The site in question posed a problem of mixed chemistry. It offered exposed leucines, valines and aromatic rings, which favor a greasy partner, but set among them were arginines and glutamates, which are costly to cover without a compensating charge or hydrogen bond. The target was a gamma-glutamylcyclotransferase AIG2-like domain-containing protein from Oscillatoriales, and the binder was a helical minibinder of 85 residues. All the structures and effects described here came from computation, and none from experiment.

The target sequence was: MLTKIFVYGTLKPGECNYYRYCEGKVIKAEEAIAFGQLFHLSELGYPGMTLGQGKVHGVVLSFTDPNIFQSIDVLEGYDPNRPPEANEYNRQQIEVYTVTGISLGLVWTYIMTPQRVSLRGGVFLPEGIWCVPTNEQTIE

The starting binder was: QEYYNRPLFKRAMIKFDQYLRYLEKNGEFETEEELMKRVEKFLKAFKEIVKEQGGEELDARMVEIFVEKLRKTLERFWKRYLERQ

Backbone model:
């Protein structure tokens, strides 16, 4: 049984947290679309997704080990024993689709409430794509 | 006392590194003063997040200790940034 997560921000392949948390553990990565709205939180430097009718572009990452949530939940500020309004994101299953519109079924996703997006000064991304511009190669 | 082993503090270190990379890639500062203003906004926002998640006993004292550690990380980041200019 595979564990699947729809990621739309810093956990995407090529982004910093993919290498910290996912590299070497992902057996499949597939571009995908979920329904919702995507925002950039400029004061924090990362995105948030709300549920809704828009489109959010991301990647479904497949893992064989469900324990990956032990670390990723901490990264995302999610604790199932904490009131949902106190979490930064809440992890829930939503329907996710291939780029051609075929359902991938229910997939785990980290969702931010509209109220929290507003509190953090979220800037709507009408294309539903979060990408940090890169002008130069990192020397590190 | 090992405050830095708590999941909340490990998350904070990662989010701060992520934020500094974001600022540099997006050209959000040219001077140390501009960088510090951006970082102050981040720290204010992050303190609110920690309060919401850590409860009363964790957010006051532990956040301030952690902020001081983040300032040292910022000093190293600025020096490396200047070396790359």
């Amino acid at each position: 049984m595979l564990t699947k997560i729809f990621v739309y921000g810093t956990l995407k392949p090529g982004e910093c947290n993919y290498y910290r948390y996912c590299e070497g553990k992902v057996i499949k990565a597939e571009e995908a679309i979920a329904f919702g709205q995507l925002f950039h939180l400029s004061e924090l430097g990362y995105p948030g997704m709300t549920l809704g009718q828009g489109k959010v572009h991301g990647v479904v990452l497949s893992f064989t080990d469900p324990n990956i949530f032990q670390s990723i939940d901490v990264l995302e500020g999610y604790d199932p024993n904490r009131p949902p309004e106190a979490n930064e994101y809440n992890r829930q299953q939503i329907e996710v689709y291939t780029v051609t519109g075929i359902s991938l079924g229910l997939v785990w996703t980290y969702i931010m409430t509209p109220q929290r997006v507003s509190l953090r000064g979220g800037v709507f991304l009408p294309e539903g794509i979060w990408c940090v511009p890169t002008n130069e190669q990192t020397i590190e | 006392q090992e405050y830095y082993n708590r999941p909340l503090f490990k998350r904070a270190m990662i989010k701060f590194d992520q934020y500094l990379r974001y600022l540099e890639k997006n050209g959000e500062f040219e001077t140390e003063e501009e960088l510090m203003k951006r970082v102050e906004k981040f720290l204010k926002a992050f303190k609110e997040i920690v309060k919401e998640q850590g409860g009363e006993e964790l957010d006051a004292r532990m956040v301030e200790i952690f902020v001081e550690k983040l300032r040292k990380t910022l000093e190293r980041f600025w020096k490396r940034y200047l070396e790359r200019q």

In the starting model, the binder's first helix ran from the target's V74 and L75, past R20, to H40. Its second helix lay against the target's L44 and reached R82, R116 and R120. A script chose the mutations, and each candidate was compared with the reference, meaning the best design so far. Mutated positions always belong to the binder.

## Candidate 1: positions 48 and 52

We began with E48->Y + E52->R. Both glutamates formed salt bridges from the second helix, E48 with the target's R120 and E52 with R116 and R120. The result was a far poorer predicted binder, with no reliable docked arrangement. Removing both acids and facing the arginines with another arginine probably turned attraction into repulsion.

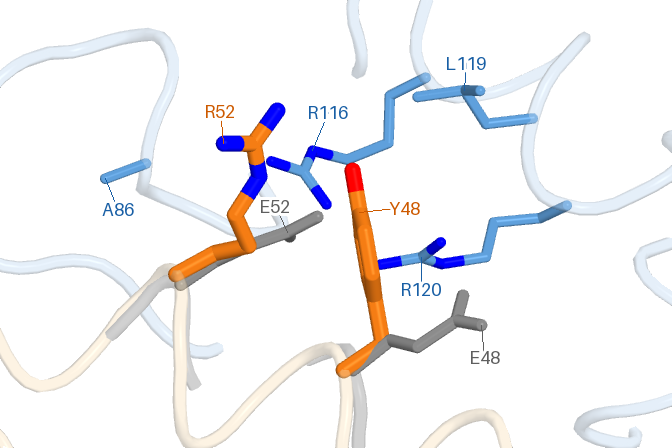
E48->Y + E52->R laid onto the reference pose near target R116 and R120, with old side chains gray, new ones orange and target residues blue. These views use one predicted model apiece and draw its polar contacts as dashes; a bond that most other predictions lack is treated as absent in the text.

## Candidate 2: positions 11 and 15

Next came R11->H + K15->H, in the first helix. R11 hydrogen-bonded to the backbone of target V74 and L75, while K15 rested against Y46 and L75. This too was a much poorer predicted binder, and the model could not place it with confidence. Histidine is shorter and mostly uncharged, so it plausibly lacked the reach and charge of the residues it replaced.

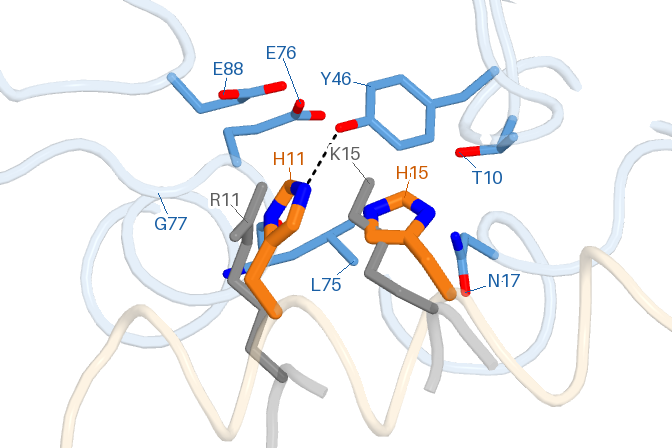
R11->H + K15->H beside target Y46, L75, G77 and E88.

## Candidate 3: positions 11 and 18

In R11->M + Q18->V, that same arginine changed along with a glutamine that touched target T10 and C16 and hydrogen-bonded to N17. The pair gave a far poorer predicted binder whose placement was uncertain. Neither new side chain can donate a hydrogen bond, which may have left polar target groups unsatisfied.

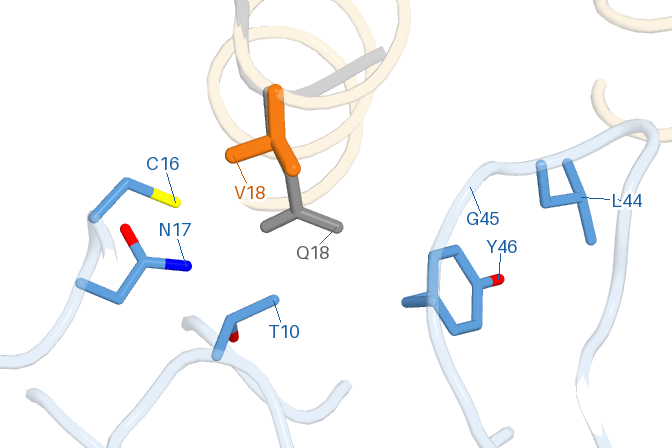
Q18->V near target T10, C16 and N17.

## Candidate 4: positions 19 and 26

Y19->F + N26->S altered a tyrosine lying against target E43 and L44, and an asparagine that only grazed V132 and P133. It was a better predicted binder and became the reference. F19 kept the L44 contact, and S26 settled against P133. The binder's K15 and R38 also gained hydrogen bonds to the target backbone, at L75 and S42. A ring without its hydroxyl may have suited the leucine better, though either mutation could have been responsible.

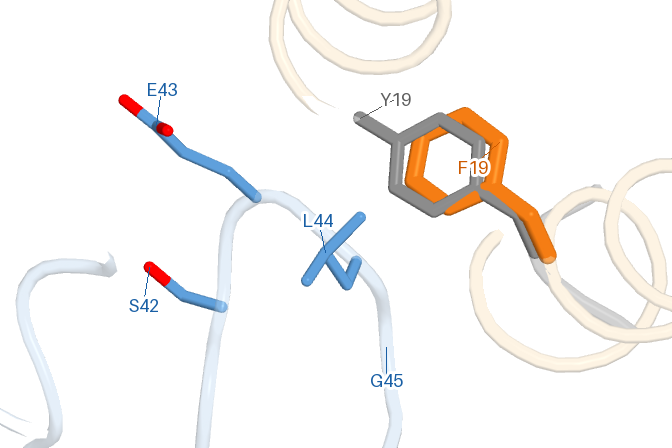
Y19->F near target E43 and L44.

## Candidate 5: positions 11 and 18

Then we had R11->N + Q18->R. By now R11 had added a salt bridge with target E88 to its backbone bonds, and Q18 still bonded to N17. The candidate came out a poorer predicted binder. N11 reached the backbone of V74 but lost the L75 bond and the bridge, although the binder's K15 picked up E88. R18 lay against T10, C16 and Y46 without bonding to N17. The thinner hydrogen bonding was a likely cost.

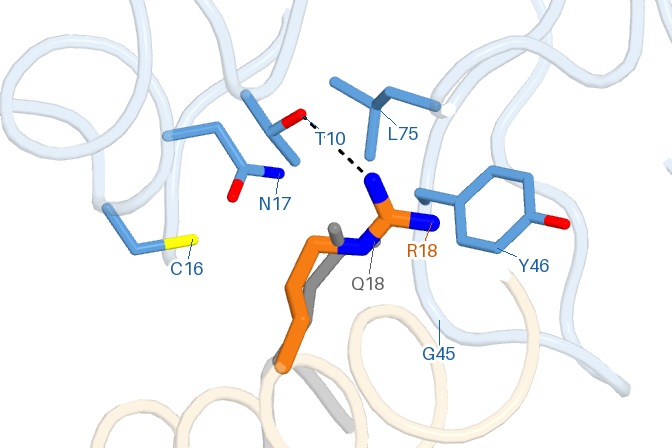
Q18->R among target T10, C16, N17 and Y46.

## Candidate 6: positions 18 and 28

Q18->D + E28->D paired the glutamine beside target T10, C16 and N17 with a loop residue that had no lasting target contact. This was neither a better nor a poorer predicted binder to any clear degree, so the reference stayed. D18 kept the N17 bond and formed a salt bridge with target R20, but the binder's D17 lost its own bridge to that arginine. One acid seemed simply to have replaced another.

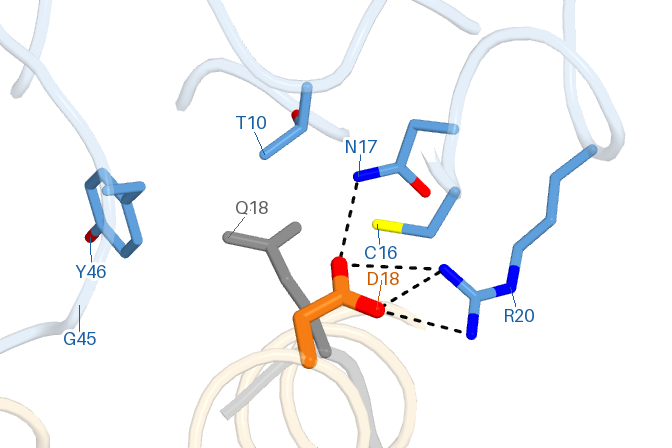
Q18->D near target C16, N17 and R20.

## Candidate 7: positions 25 and 38

With K25->F + R38->E, the residues replaced were a lysine resting on target V132 and an arginine bonded to the backbone of S42. A far poorer predicted binder resulted, without a trustworthy pose. Glutamate cannot donate that hydrogen bond and may have been repelled by the target's neighboring E43, but the bulky phenylalanine could also have been at fault.

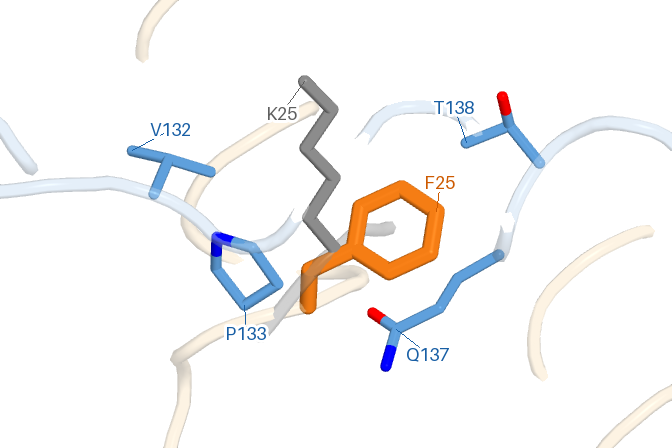
K25->F near target V132 and P133.

## Candidate 8: positions 14 and 49

I14->R + I49->V changed two isoleucines. I14 lay against target R20, and I49, in the second helix, touched L44, E88 and R120. The candidate was a poorer predicted binder. R14 brought a positive charge close to R20, and the shorter V49 no longer reached L44. Both repulsion and looser packing were reasonable suspects.

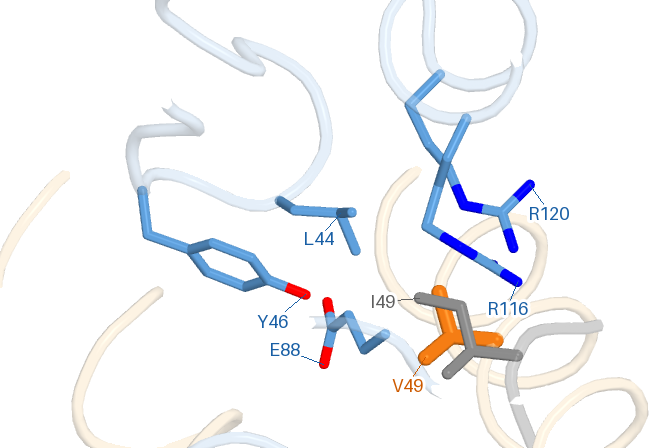
I49->V near target L44, E88 and R120.

## Candidate 9: positions 11 and 52

R11->S + E52->V involved the binder's links to target V74, L75 and E88 on one helix, and to R116 and R120 on the other. Together they made a poorer predicted binder. S11 kept the backbone hydrogen bonds but had no bridge to E88, while V52 merely touched A86. The binder's A45 and I49 also came off L44. Backbone bonding apparently could not make up for the lost charge pairs and packing.

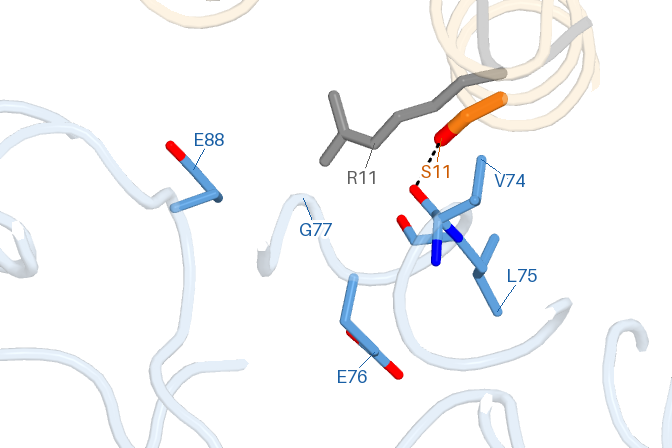
R11->S near target V74, L75 and E88.

## Candidate 10: positions 38 and 49

In R38->A + I49->V, the old residues were the arginine bonded to target S42 and the isoleucine against L44, E88 and R120. Again the design was a poorer predicted binder. A38 made no steady contact, whereas V49 this time kept all of isoleucine's partners, so lost reach could not be a general explanation for valine. The binder's R11 and E48 lost their bridges to E88 and R120, suggesting a wider loosening.

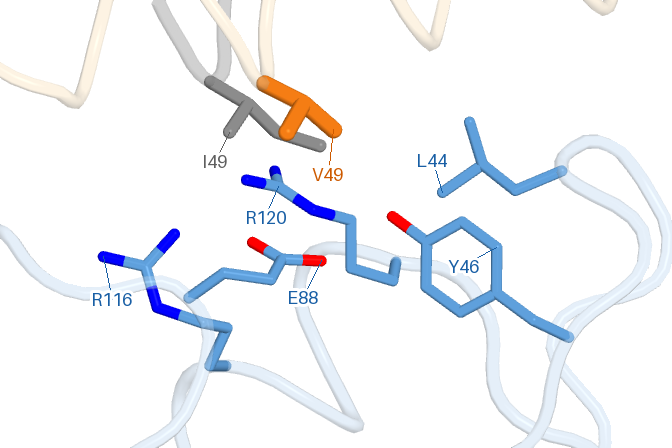
I49->V beside target L44, Y46, E88 and R120.

## Candidate 11: positions 25 and 42

K25->L + F42->I replaced the lysine on target V132 and a phenylalanine on L44. This proved a far poorer predicted binder, which the model could not dock convincingly. Both new residues were hydrophobic, but shape matters too, and a branched isoleucine may not have filled the space of a flat ring. Position 25 had also changed in candidate 7, so the lysine itself may have mattered.

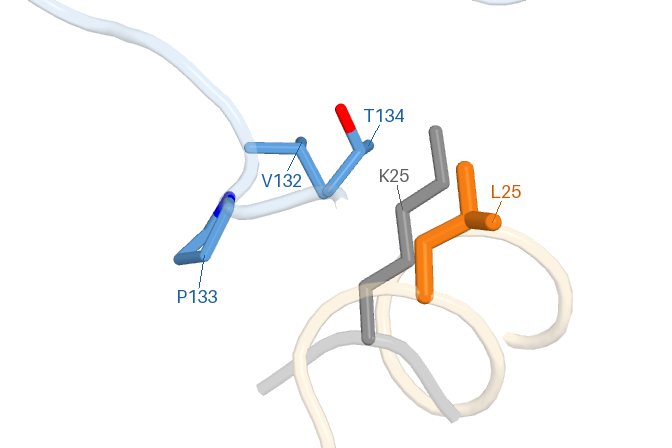
K25->L near target V132 and P133.

## Candidate 12: positions 14 and 53

Next was I14->S + Q53->E. I14 lay against target R20, and Q53 touched R82 and bonded to the backbone of G77. The outcome was a better predicted binder, and both mutations were carried forward. S14 hydrogen-bonded to the target's R20 and Y21, and E53 formed a salt bridge with R82, despite sitting near the like-charged E88. Each arginine had gained a complementary partner, a plausible reason for the improvement.

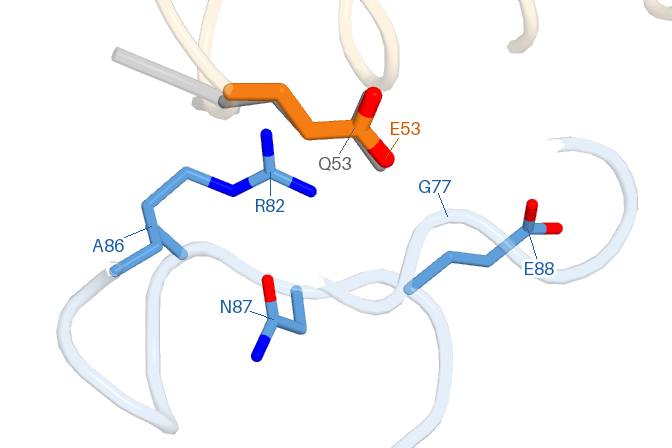
Q53->E near target G77, R82 and E88.

## Candidate 13: positions 11 and 53

R11->K + E53->I changed the arginine that held target V74, L75 and E88, and the glutamate newly paired with R82. It was a much poorer predicted binder, with no dependable pose. Lysine keeps the charge but lacks arginine's broad array of hydrogen-bond donors, and isoleucine cannot pair with R82. Either loss might have accounted for it.

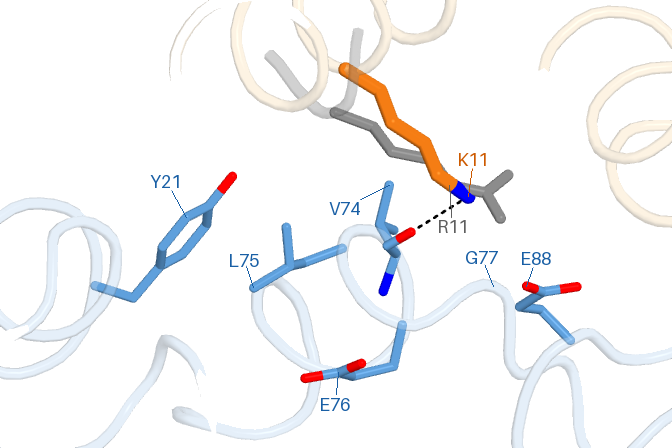
R11->K near target V74, L75 and E88.

## Candidate 14: positions 7 and 53

P7->D + E53->L took a proline that sat on target V74, together with the glutamate at R82. What emerged was a far poorer predicted binder. D7 still touched V74, placing a charge against a nonpolar side chain. L53 lay on G77 and bonded to R82 through the backbone, but the salt bridge was gone. Both sites probably had a less suitable partner.

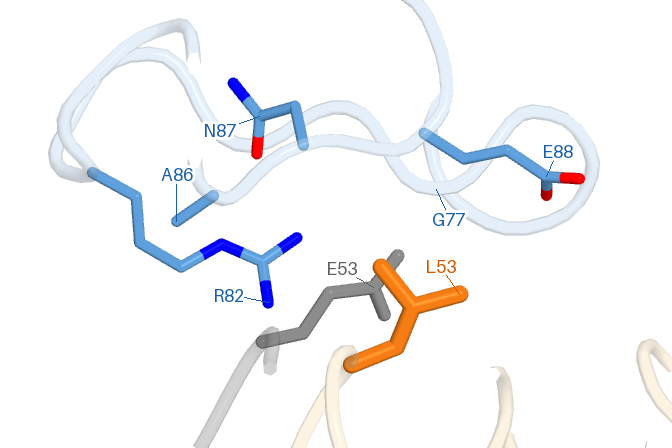
E53->L near target G77 and R82.

## Candidate 15: positions 53 and 76

E53->D + R76->N shortened the acid at target R82 and changed a third-helix arginine that had no steady target contact. This was also a far poorer predicted binder. Yet D53 kept the salt bridge, and N76 stayed clear of the target. The binder's E48 lost its bridge to R120, but the contacts did not explain so large a drop.

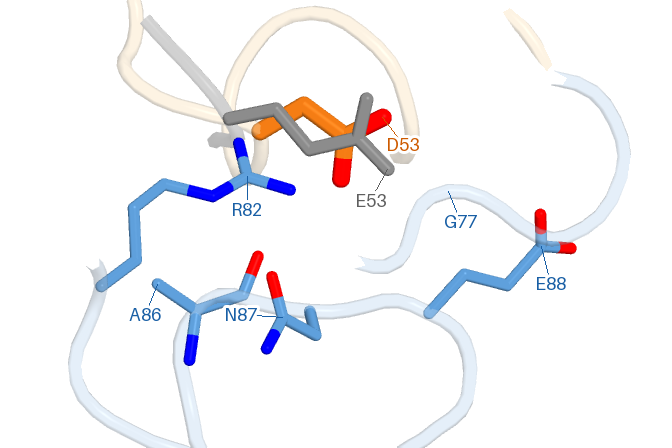
E53->D near target R82 and E88.

## Candidate 16: positions 7 and 21

In P7->L + R21->Y, the proline lay on target V74, while the arginine only brushed C16 and V132. The pair produced a better predicted binder, which took over as the reference. L7 covered S71 and V74, the binder's Y4 and L8 joined it on V74, and the binder's new Y21 rested on V132. Better burial of these valines was a likely reason, and removing proline may also have steadied the helix.

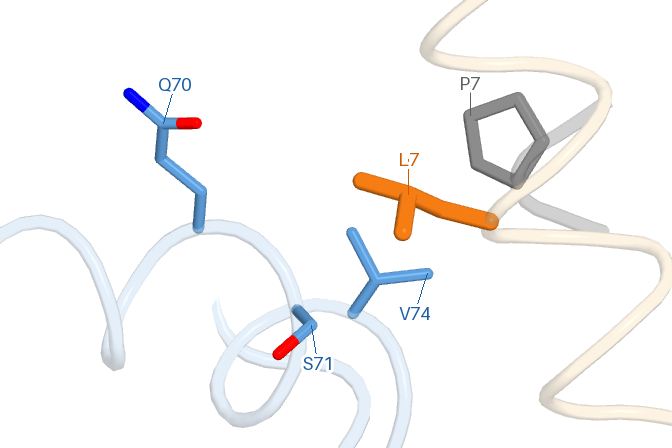
P7->L near target S71 and V74.

## Candidate 17: positions 41 and 49

K41->R + I49->M combined a lysine without a steady target contact and the isoleucine against target L44 and E88. It was a poorer predicted binder. R41 found no partner, and M49 kept E88 but left L44. The binder's R11 and K15 both lost salt bridges to E88, and K15 lost a hydrogen bond to Y46. The flexible methionine may have disturbed that network.

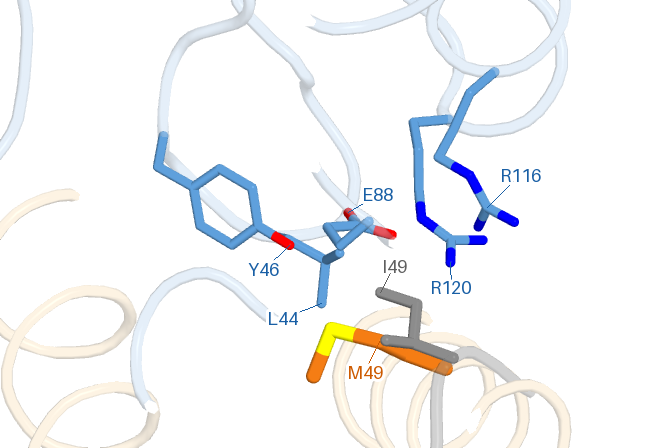
I49->M near target L44, Y46 and E88.

## Candidate 18: positions 3 and 49

Y3->E + I49->M changed the same isoleucine, now with a tyrosine that hydrogen-bonded to target Q70. Once more we had a poorer predicted binder. E3 made no steady contact, M49 again left L44, and the same links to E88 and Y46 disappeared. Seeing this pattern with different companion mutations pointed toward methionine as the cause, although it was never tested alone.

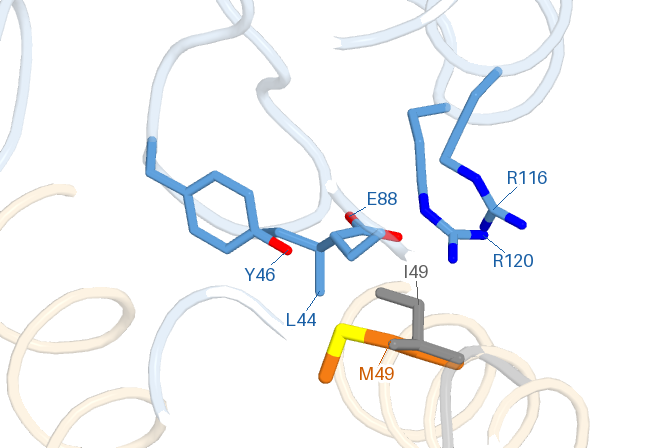
I49->M beside target L44, Y46 and E88.

## What the target favored

The best design overall was candidate 16, a far better predicted binder than the start, with a confidently modelled interface. It carried P7->L + I14->S + Y19->F + R21->Y + N26->S + Q53->E.

Its sequence was: QEYYNRLLFKRAMSKFDQFLYYLEKSGEFETEEELMKRVEKFLKAFKEIVKEEGGEELDARMVEIFVEKLRKTLERFWKRYLERQ

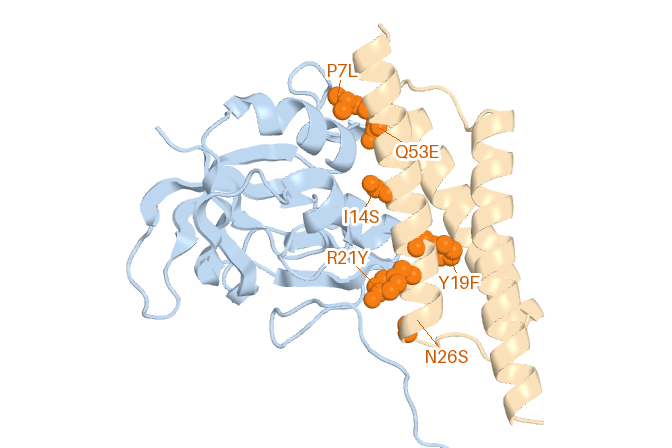
The final complex, with the target pale blue, the binder pale orange and side chains that differ from the start as orange spheres.

Because mutations came in pairs, the lessons for single positions remained inferences. Indeed, the binder's F19 and S26 had no steady target contact in the final model, and its E53 still met R82 but without a clear salt bridge.

The predictions favored hydrophobic cover for the target's exposed nonpolar patches: binder Y4, L7 and L8 on V74, binder Y21, Y22 and K25 on V132, and binder F42 and I49 on L44. Between these they favored well-matched polar groups. Binder R11 held the backbone of V74 and L75 and shared E88 with K15, while Q18 bonded near the target's T10 and G45. The target's arginines suited acids or small hydrogen-bonding residues, with binder S14 and D17 at R20, E48 at R120, E52 at R116 and E53 at R82.

The predictions disfavored positive charge facing those arginines, an acid against V74, and hydrophobic replacements for the binder's glutamates at 52 and 53. Even conservative swaps called for caution, since every candidate that replaced R11, I49 or E53 was a poorer predicted binder, including those with lysine, valine or aspartate in their respective places.